The target is RuvA, a subunit of the Holliday junction branch migration complex, from Candidatus Dojkabacteria.

Target sequence: MIGYLQGVIIDIMHDTIIIGTNGVGYRVDTKASKLSINEEISLYIHTHVREQELKLFGFATKQELGLFEMLITVSGVGPKLAMALVSSLGYDEIVSAIIEGQPKLLKSPGIGQKTAERIIIDLKSKLKQSAHQGVLNGRKTANPAQDEVHDALIGLGFSETEISKALESIDPQLDAGNLIKEALKVIRNKSNN

Starting binder: SLSPRQRRLLAEFREENRAYIPSPLFDQVLEVMIEEGLDFIPPNMPAPLREPLFALFRRARRR

Co-folded model of the target and the binder:
């Protein structure tokens, strides 16, 4: 399984590039922008394997990769449609549409009302499960304990907004146990008004 | 820290719901919530966890 590629762009085709790494050219389907031959590139990779097919799908961020992998679990959403959706709307727009239950924002070529509704139903729950399995996007902070606490609170069902606001008001040098305690107290206070 | 009874209740919750346990800190979050009496249900709680979590908080509460 290939999860990441770093190399030089040898060739650019319609939806595919060739990334050269140590004498090997990897053919990667990607919609990443601003690609130029001879430039260095780093992509997060989904390895797609079928009986007669091996394809690599490349994403600029872990967030896009994680969302792509969730999308392809939905019946009627294959890699081609998932790539198109992630590339056209982007991570934040898709997650917002799913959380807010707005299927019209997900409609696109190949994704009609019924499929958009299925995406929301299936992925609203799976977004929370994916957070439980550490598929949460590679949000980076100066404190690894903050990242772990953030992921745990997402898995319990707190919103990204609640968590981000709570963690902003707390000493970032606290350990995980104290981060949890202070974050939950902040969230509780805002909830009580 | 939790009482032996509270630890047993949390362990039972984890065993019954292990398919939904998301990270190494999930148990620690629940431990803090029980210890601090922070038993509010998160708004986006996964549906399979909602009733089990409510039951856990109710059972873990001491008079």
């Amino acid at each position: 399984m290939i999860g990441y590629l770093q190399g030089v762009i040898i060739d650019i085709m319609h939806d595919t590039i060739i990334i050269g790494t140590n004498g090997v050219g990897y053919r990667v389907d990607t919609k990443a922008s601003k690609l130029s031959i001879n430039e260095e590139i780093s992509l997060y990779i989904h390895t797609h394997v079928r009986e007669q097919e091996l394809k690599l799908f490349g994403f600029a961020t872990k967030q896009e990769l994680g969302l792509f992998e969730m999308l392809i679990t939905v019946s009627g959403v294959g890699p081609k449609l998932a790539m198109a959706l992630v590339s056209s709307l982007g991570y934040d727009e898709i997650v917002s549409a799913i959380i807010e239950g707005q299927p019209k924002l997900l409609k696109s070529p190949g994704i009609g009302q019924k499929t958009a509704e299925r995406i929301i139903i299936d992925l609203k729950s799976k977004l929370k499960q994916s957070a439980h399995q550490g598929v949460l996007n590679g949000r980076k902070t100066a404190n690894p304990a903050q990242d772990e606490v953030h992921d745990a609170l997402i898995g319990l069902g707190f919103s990204e907004t609640e968590i981000s606001k709570a963690l902003e008001s707390i000493d970032p040098q606290l350990d995980a146990g104290n981060l949890i305690k202070e974050a939950l107290k902040v969230i509780r206070n805002k909830s009580n008004n | 820290s939790l009482s032996p009874r509270q630890r047993r209740l949390l362990a039972e919750f984890r065993e019954e719901n292990r398919a939904y346990i998301p990270s190494p800190l999930f148990d620690q979050v629940l431990e803090v919530m029980i210890e601090e009496g922070l038993d509010f249900i998160p708004p986006n709680m996964p549906a399979p966890l909602r009733e089990p979590l409510f039951a856990l908080f109710r059972r873990a509460r001491r008079r």

All structures and binding effects described here are computed predictions rather than measurements.

Round 1 tries M45A, shortening a binder loop residue that rests on the target's L156. For binding, the mutation is predicted to be neutral, and the starting design remains the current lead. Alanine only grazes target L156 and G157, so the methionine's packing appears to contribute little.

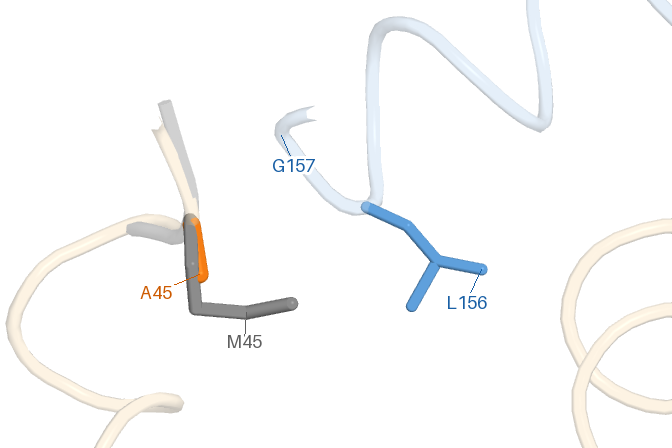
M45A near target L156 and G157, with the old side chain gray, the new one orange and target residues blue. Dashes in these pictures mark polar contacts in a single prediction; only those that persist from model to model count as bonds in the text.

Round 2 makes F26P in the binder's second helix, where phenylalanine also lies against target L156. The modelled complex is likely no tighter or looser than with the current lead, which stays. Proline meets target A152 and L156, and as the binder shifts, its V29 gains A152 while its L25 loses contacts. The aromatic ring seems dispensable.

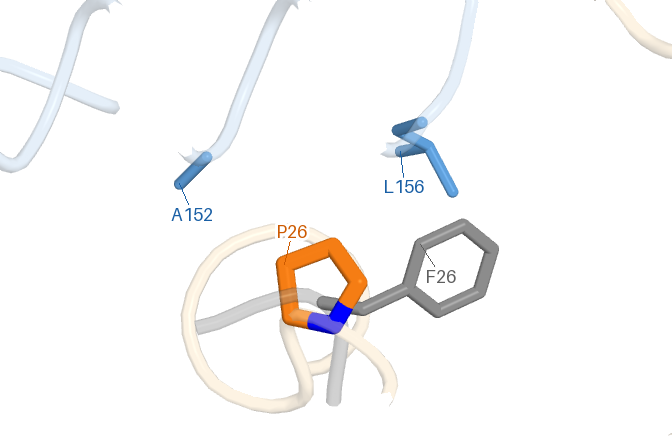
F26P beside target A152 and L156.

Round 3 combines E36L+L38F. In the second helix, E36 forms a salt bridge with target K181, while the nearby loop residue L38 touches target L184 and R188. The predicted outcome is an improvement, and this becomes the current lead. The binder repositions, with L36 against target L184 and K185 and its backbone hydrogen-bonded to R188. F38 adds target F158 to the leucine's contacts. Covering this hydrophobic patch plausibly outweighs the lost salt bridge, though neither mutation can be credited alone.

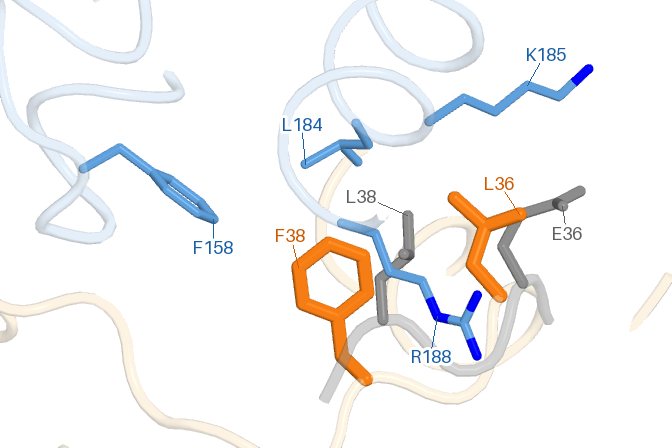
E36L+L38F with target F158, L184, K185 and R188.

Round 4 tests Y20F, at a binder loop position with no steady target contact. Compared with the current lead, it produces equivalent predicted binding and is not kept. Phenylalanine also stays clear of the target, and a new hydrogen bond from the backbone of binder G37 to target R188 brings no evident benefit.

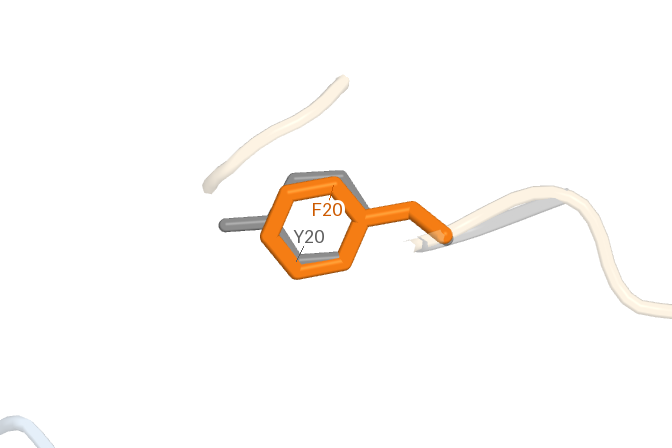
Y20F, with no target residue close enough to draw.

Round 5 pairs L36Y+F40L, replacing the leucine on target L184 and K185 and a loop phenylalanine on target S191. Here the prediction is that binding is down, so the current lead stands. Y36 hydrogen-bonds to target K181 but gives up the leucine's contacts, while L40 reaches F158, I187 and R188. Binder F38 loses F158. The new contacts may be poor substitutes for the earlier hydrophobic fit.

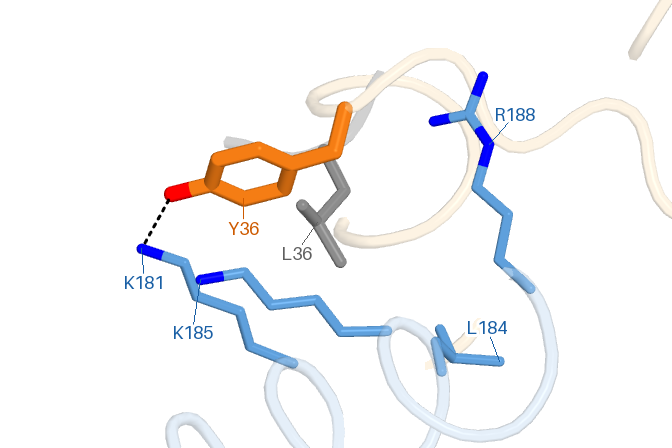
L36Y among target K181, L184, K185 and R188.

Round 6 tries Y20F+N44F. Y20 lacks a steady contact, while the loop residue N44 lies on target G157, sharing a backbone-to-backbone hydrogen bond. The pair is predicted to be neutral for binding and is set aside. F20 remains free, and F44 keeps the bond while adding target D92 and S159. A backbone bond can survive a side-chain swap, and these polar neighbours probably offer a phenyl ring little.

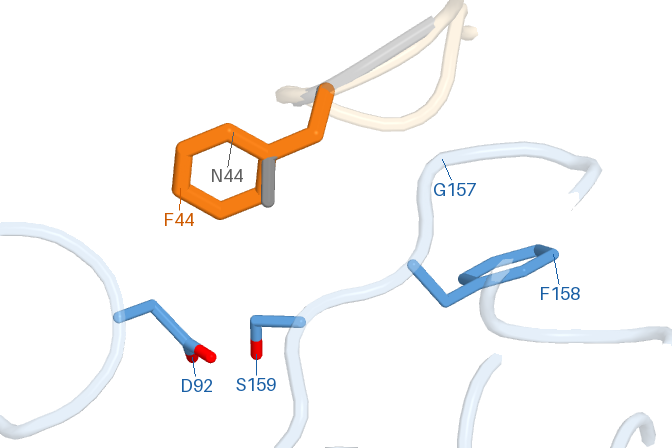
N44F with target D92, G157, F158 and S159.

Round 7 makes V32W+F40M. The helical V32 sits against target I180, K181 and L184, and F40 against S191. The modelled complex is likely looser than with the current lead, which is retained. Tryptophan loses L184, methionine finds no stable partner, and binder L30 leaves target L156. The indole may be too bulky for the valine's site, although the change at 40 could equally be responsible.

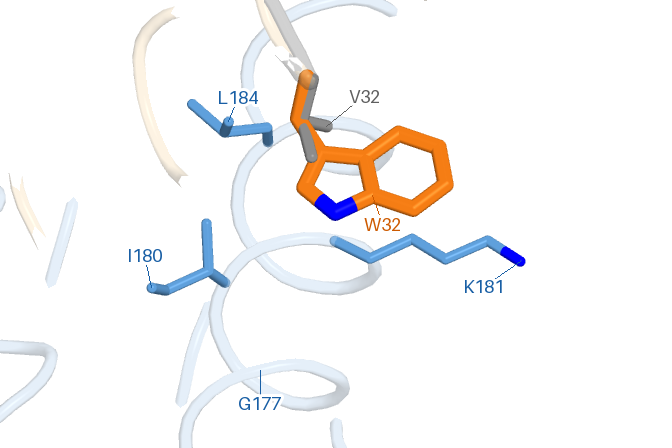
V32W against target G177, I180, K181 and L184.

Round 8 tests P42I, where the binder's loop proline contacts target L156, G157 and F158. The computed outcome is a loss, and the proline stays. Isoleucine keeps G157 and F158, but both it and binder M45 lose L156. Proline's rigid ring probably shapes the loop to fit this turn of the target, which hydrophobicity alone cannot do.

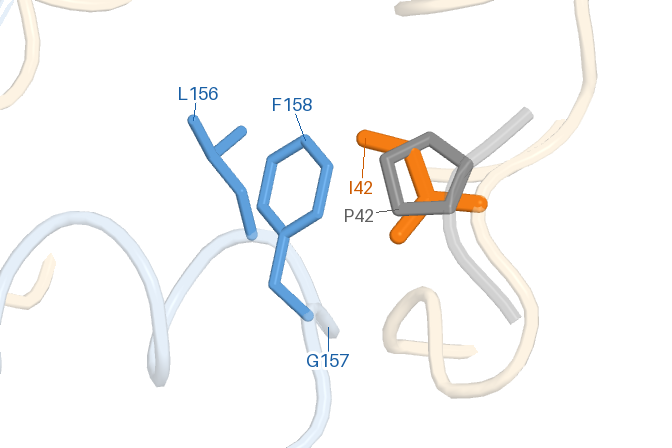
P42I over target L156, G157 and F158.

Round 9 introduces Q28E, at a second-helix residue that just brushes target G177 and I180. It produces predicted binding equivalent to the current lead's and is not adopted. The binder moves and glutamate settles against I180, a nonpolar partner with little to offer a carboxylate.

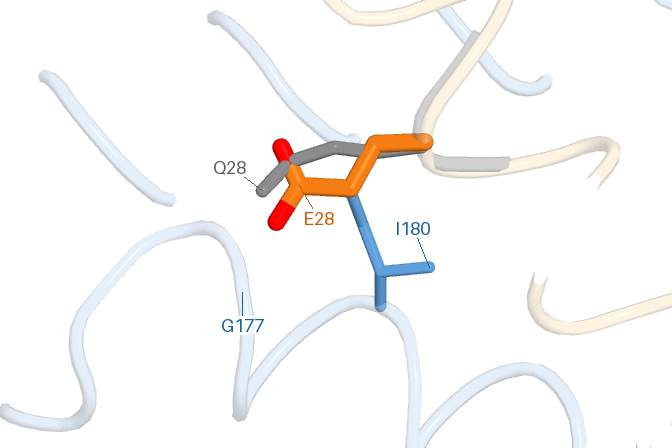
Q28E beside target G177 and I180.

Round 10 combines E15R+L36E. E15, in the first helix, has no lasting target contact, while L36 covers target L184 and K185. The call is that predicted binding is down, leaving the current lead in place. R15 makes no steady contact either. In a shifted pose, E36 keeps the backbone bond to target R188 but loses the packing and does not recover the K181 salt bridge. This points to the value of leucine at 36.

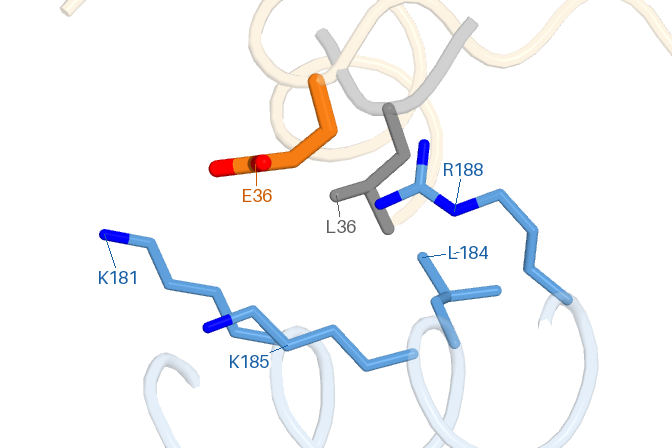
L36E with target K181, L184, K185 and R188.

Round 11 tries P48D in the binder's third helix, where proline has no steady target contact. For binding, it is predicted to be beneficial, and it joins the current lead. Aspartate has no steady contact either, but binder Y20 now hydrogen-bonds to the backbone of target G155, and binder S23 touches A152. The effect may be indirect, as nothing at position 48 explains it.

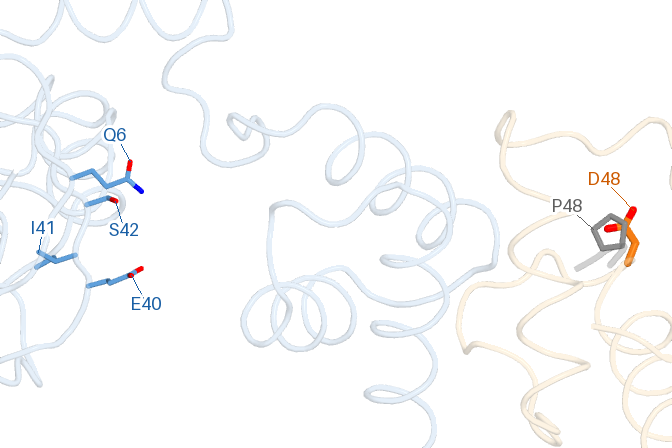
P48D with target Q6, E40, I41 and S42.

Round 12 makes V29L+L36A+F40H. The helical V29 contacts target L156 and I180, L36 contacts L184 and K185, and F40 contacts S191. The modelled complex is likely much looser than with the current lead, so all three are dropped. L29 spreads over target A152, L153, L156 and L184, but A36 retains only its backbone bond and H40 scarcely reaches S191. Lost packing at 36 is again a suspect, though crowding at 29 or the polar histidine may contribute.

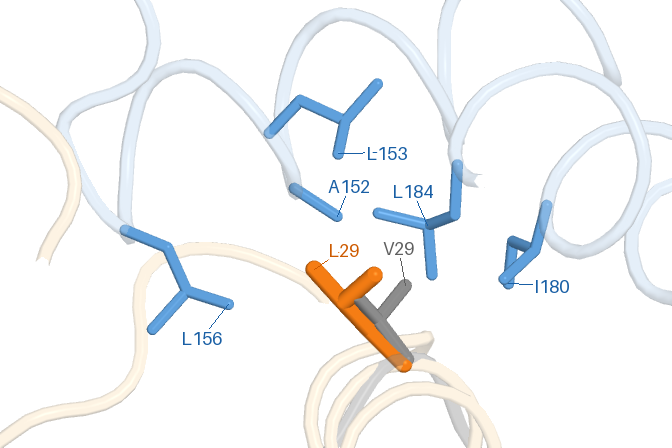
V29L among target A152, L153, L156, I180 and L184.

Round 13 pairs L25A+P42E. L25, in the second helix, lies across target E148, V149, A152 and I180, and P42 sits on L156, G157 and F158. The predicted outcome is a large loss, and the current lead holds. Alanine keeps only E148, and glutamate has no steady contact. Two separate nonpolar anchors are stripped together, which probably accounts for the size of the drop.

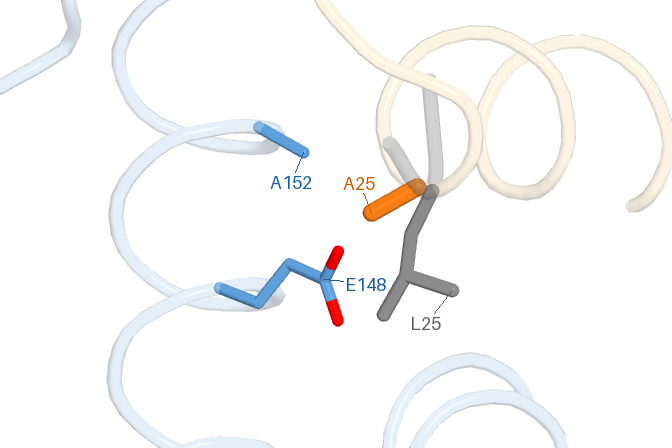
L25A near target E148 and A152.

Round 14 tests Y20H+F38H+M45W, all in binder loops. Y20 bonds to the backbone of target G155, F38 nestles among F158, L184, I187 and R188, and M45 touches L156. The trio produces much looser predicted binding than the current lead and is discarded. Neither histidine holds a contact, and tryptophan only skims L156 and G157. A new salt bridge from binder D39 to target R188 does not compensate. Removing F38 from its largely hydrophobic site is a plausible main cause, but is not tested alone.

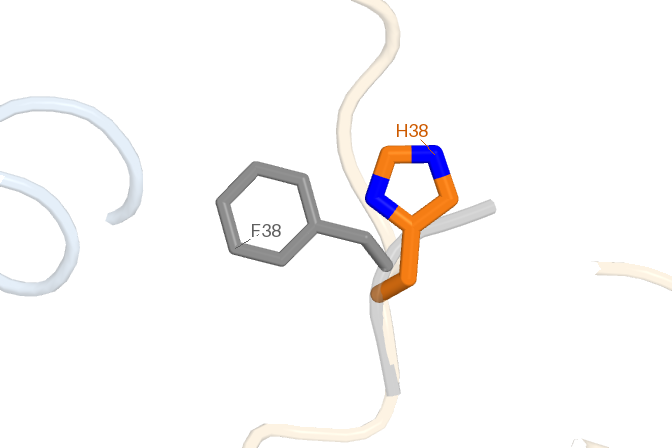
F38H, with no target residue near enough to draw.

Round 15 tries P22K+V29G. The loop residue P22 touches target G155, and V29 touches L156 and I180. The prediction here is flat binding, so the current lead is unchanged. Lysine makes no steady contact, glycine only faint ones, and binder Y20 loses its hydrogen bond. Binder L25 and F26 gain target A176 and G155 respectively, but the contacts do not really explain this tolerance.

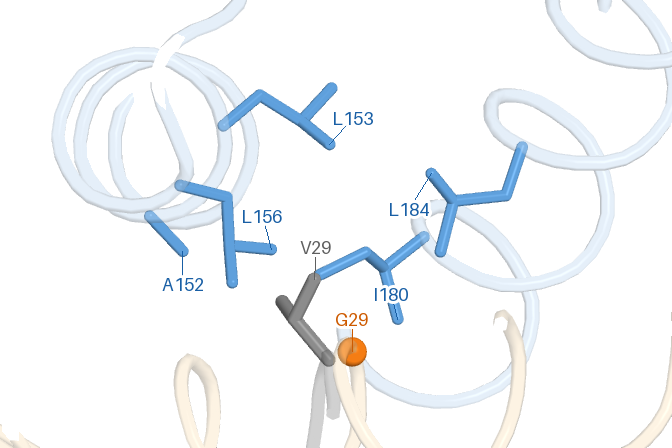
V29G facing target A152, L153, L156, I180 and L184.

Round 16 makes F26L+M45Y, changing two residues that rest on target L156. The pair is predicted to be detrimental to binding and is not kept. Both replacements still touch L156, but binder Y20, P22 and S23 lose their contacts with target G155 and A152. Those same losses were tolerated in round 15, so the cause is unclear.

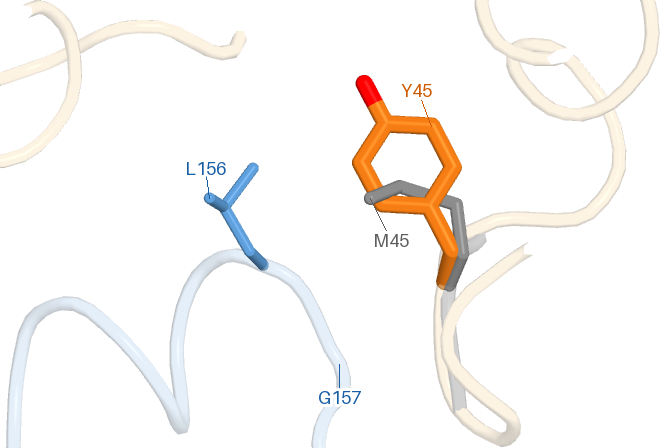
M45Y beside target L156 and G157.

Round 17 combines I21D+F26S+Q28Y. The loop residue I21 has no steady contact, F26 lies on target L156, and Q28 grazes I180. The modelled complex is likely tighter than with the current lead, and all three mutations are carried forward. D21 remains unengaged, S26 hydrogen-bonds to the backbone of target A152, and Y28 lies against G177 and I180. Binder V29 gains A152 and L184, while Y20, P22 and S23 again lose their contacts. A small polar residue at 26 and a broad ring at 28 may seat the helix better, though their shares cannot be separated.

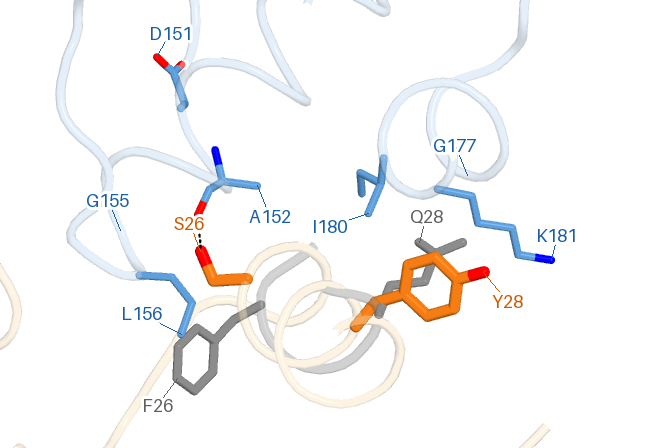
F26S+Q28Y with target D151, A152, G155, L156, G177, I180 and K181.

The best design overall carries I21D+F26S+Q28Y+E36L+L38F+P48D. Its predicted binding is far better than the starting design's, and its interface is modelled with confidence.

Final binder: SLSPRQRRLLAEFREENRAYDPSPLSDYVLEVMIELGFDFIPPNMPADLREPLFALFRRARRR

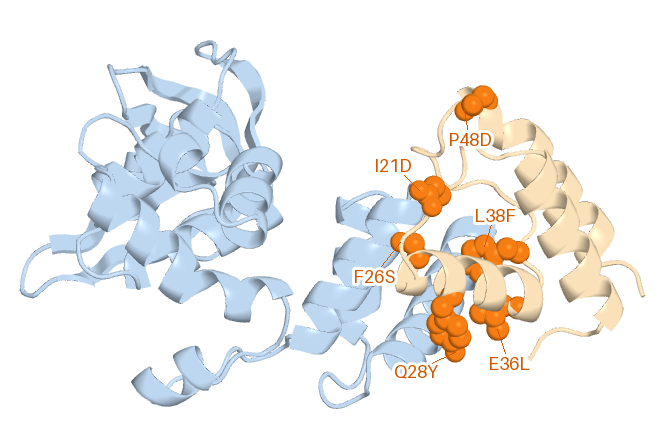
The final complex, with the target pale blue, the binder pale orange and the side chains that differ from the start as orange spheres.

The predictions favor a binder that covers the target's nonpolar helical surface, at A152, L156, I180 and L184, and follows the loop through G157 and F158. On the binder's second helix, that means leucine at 25 and 36 and compact valine at 32, with serine at 26 and tyrosine at 28 favored in combination with aspartate at 21. In the following loop, they favor phenylalanine at 38 and 40, proline at 42, and a backbone at 44 placed to bond with target G157. Aspartate at 48 is predicted to help without a steady contact. Of these preferences, only those at 42 and 48 rest on single mutations.

Binder positions 29, 44 and 45 tolerate some change, although both designs with an aromatic residue at 45 fare worse. The predictions argue against replacing P42, shrinking L25, enlarging V32 to tryptophan, or trading the hydrophobic side chains at 36 and 38 for small or polar ones. Despite the nearby target K181, K185 and R188, they favor nonpolar packing there over added salt bridges.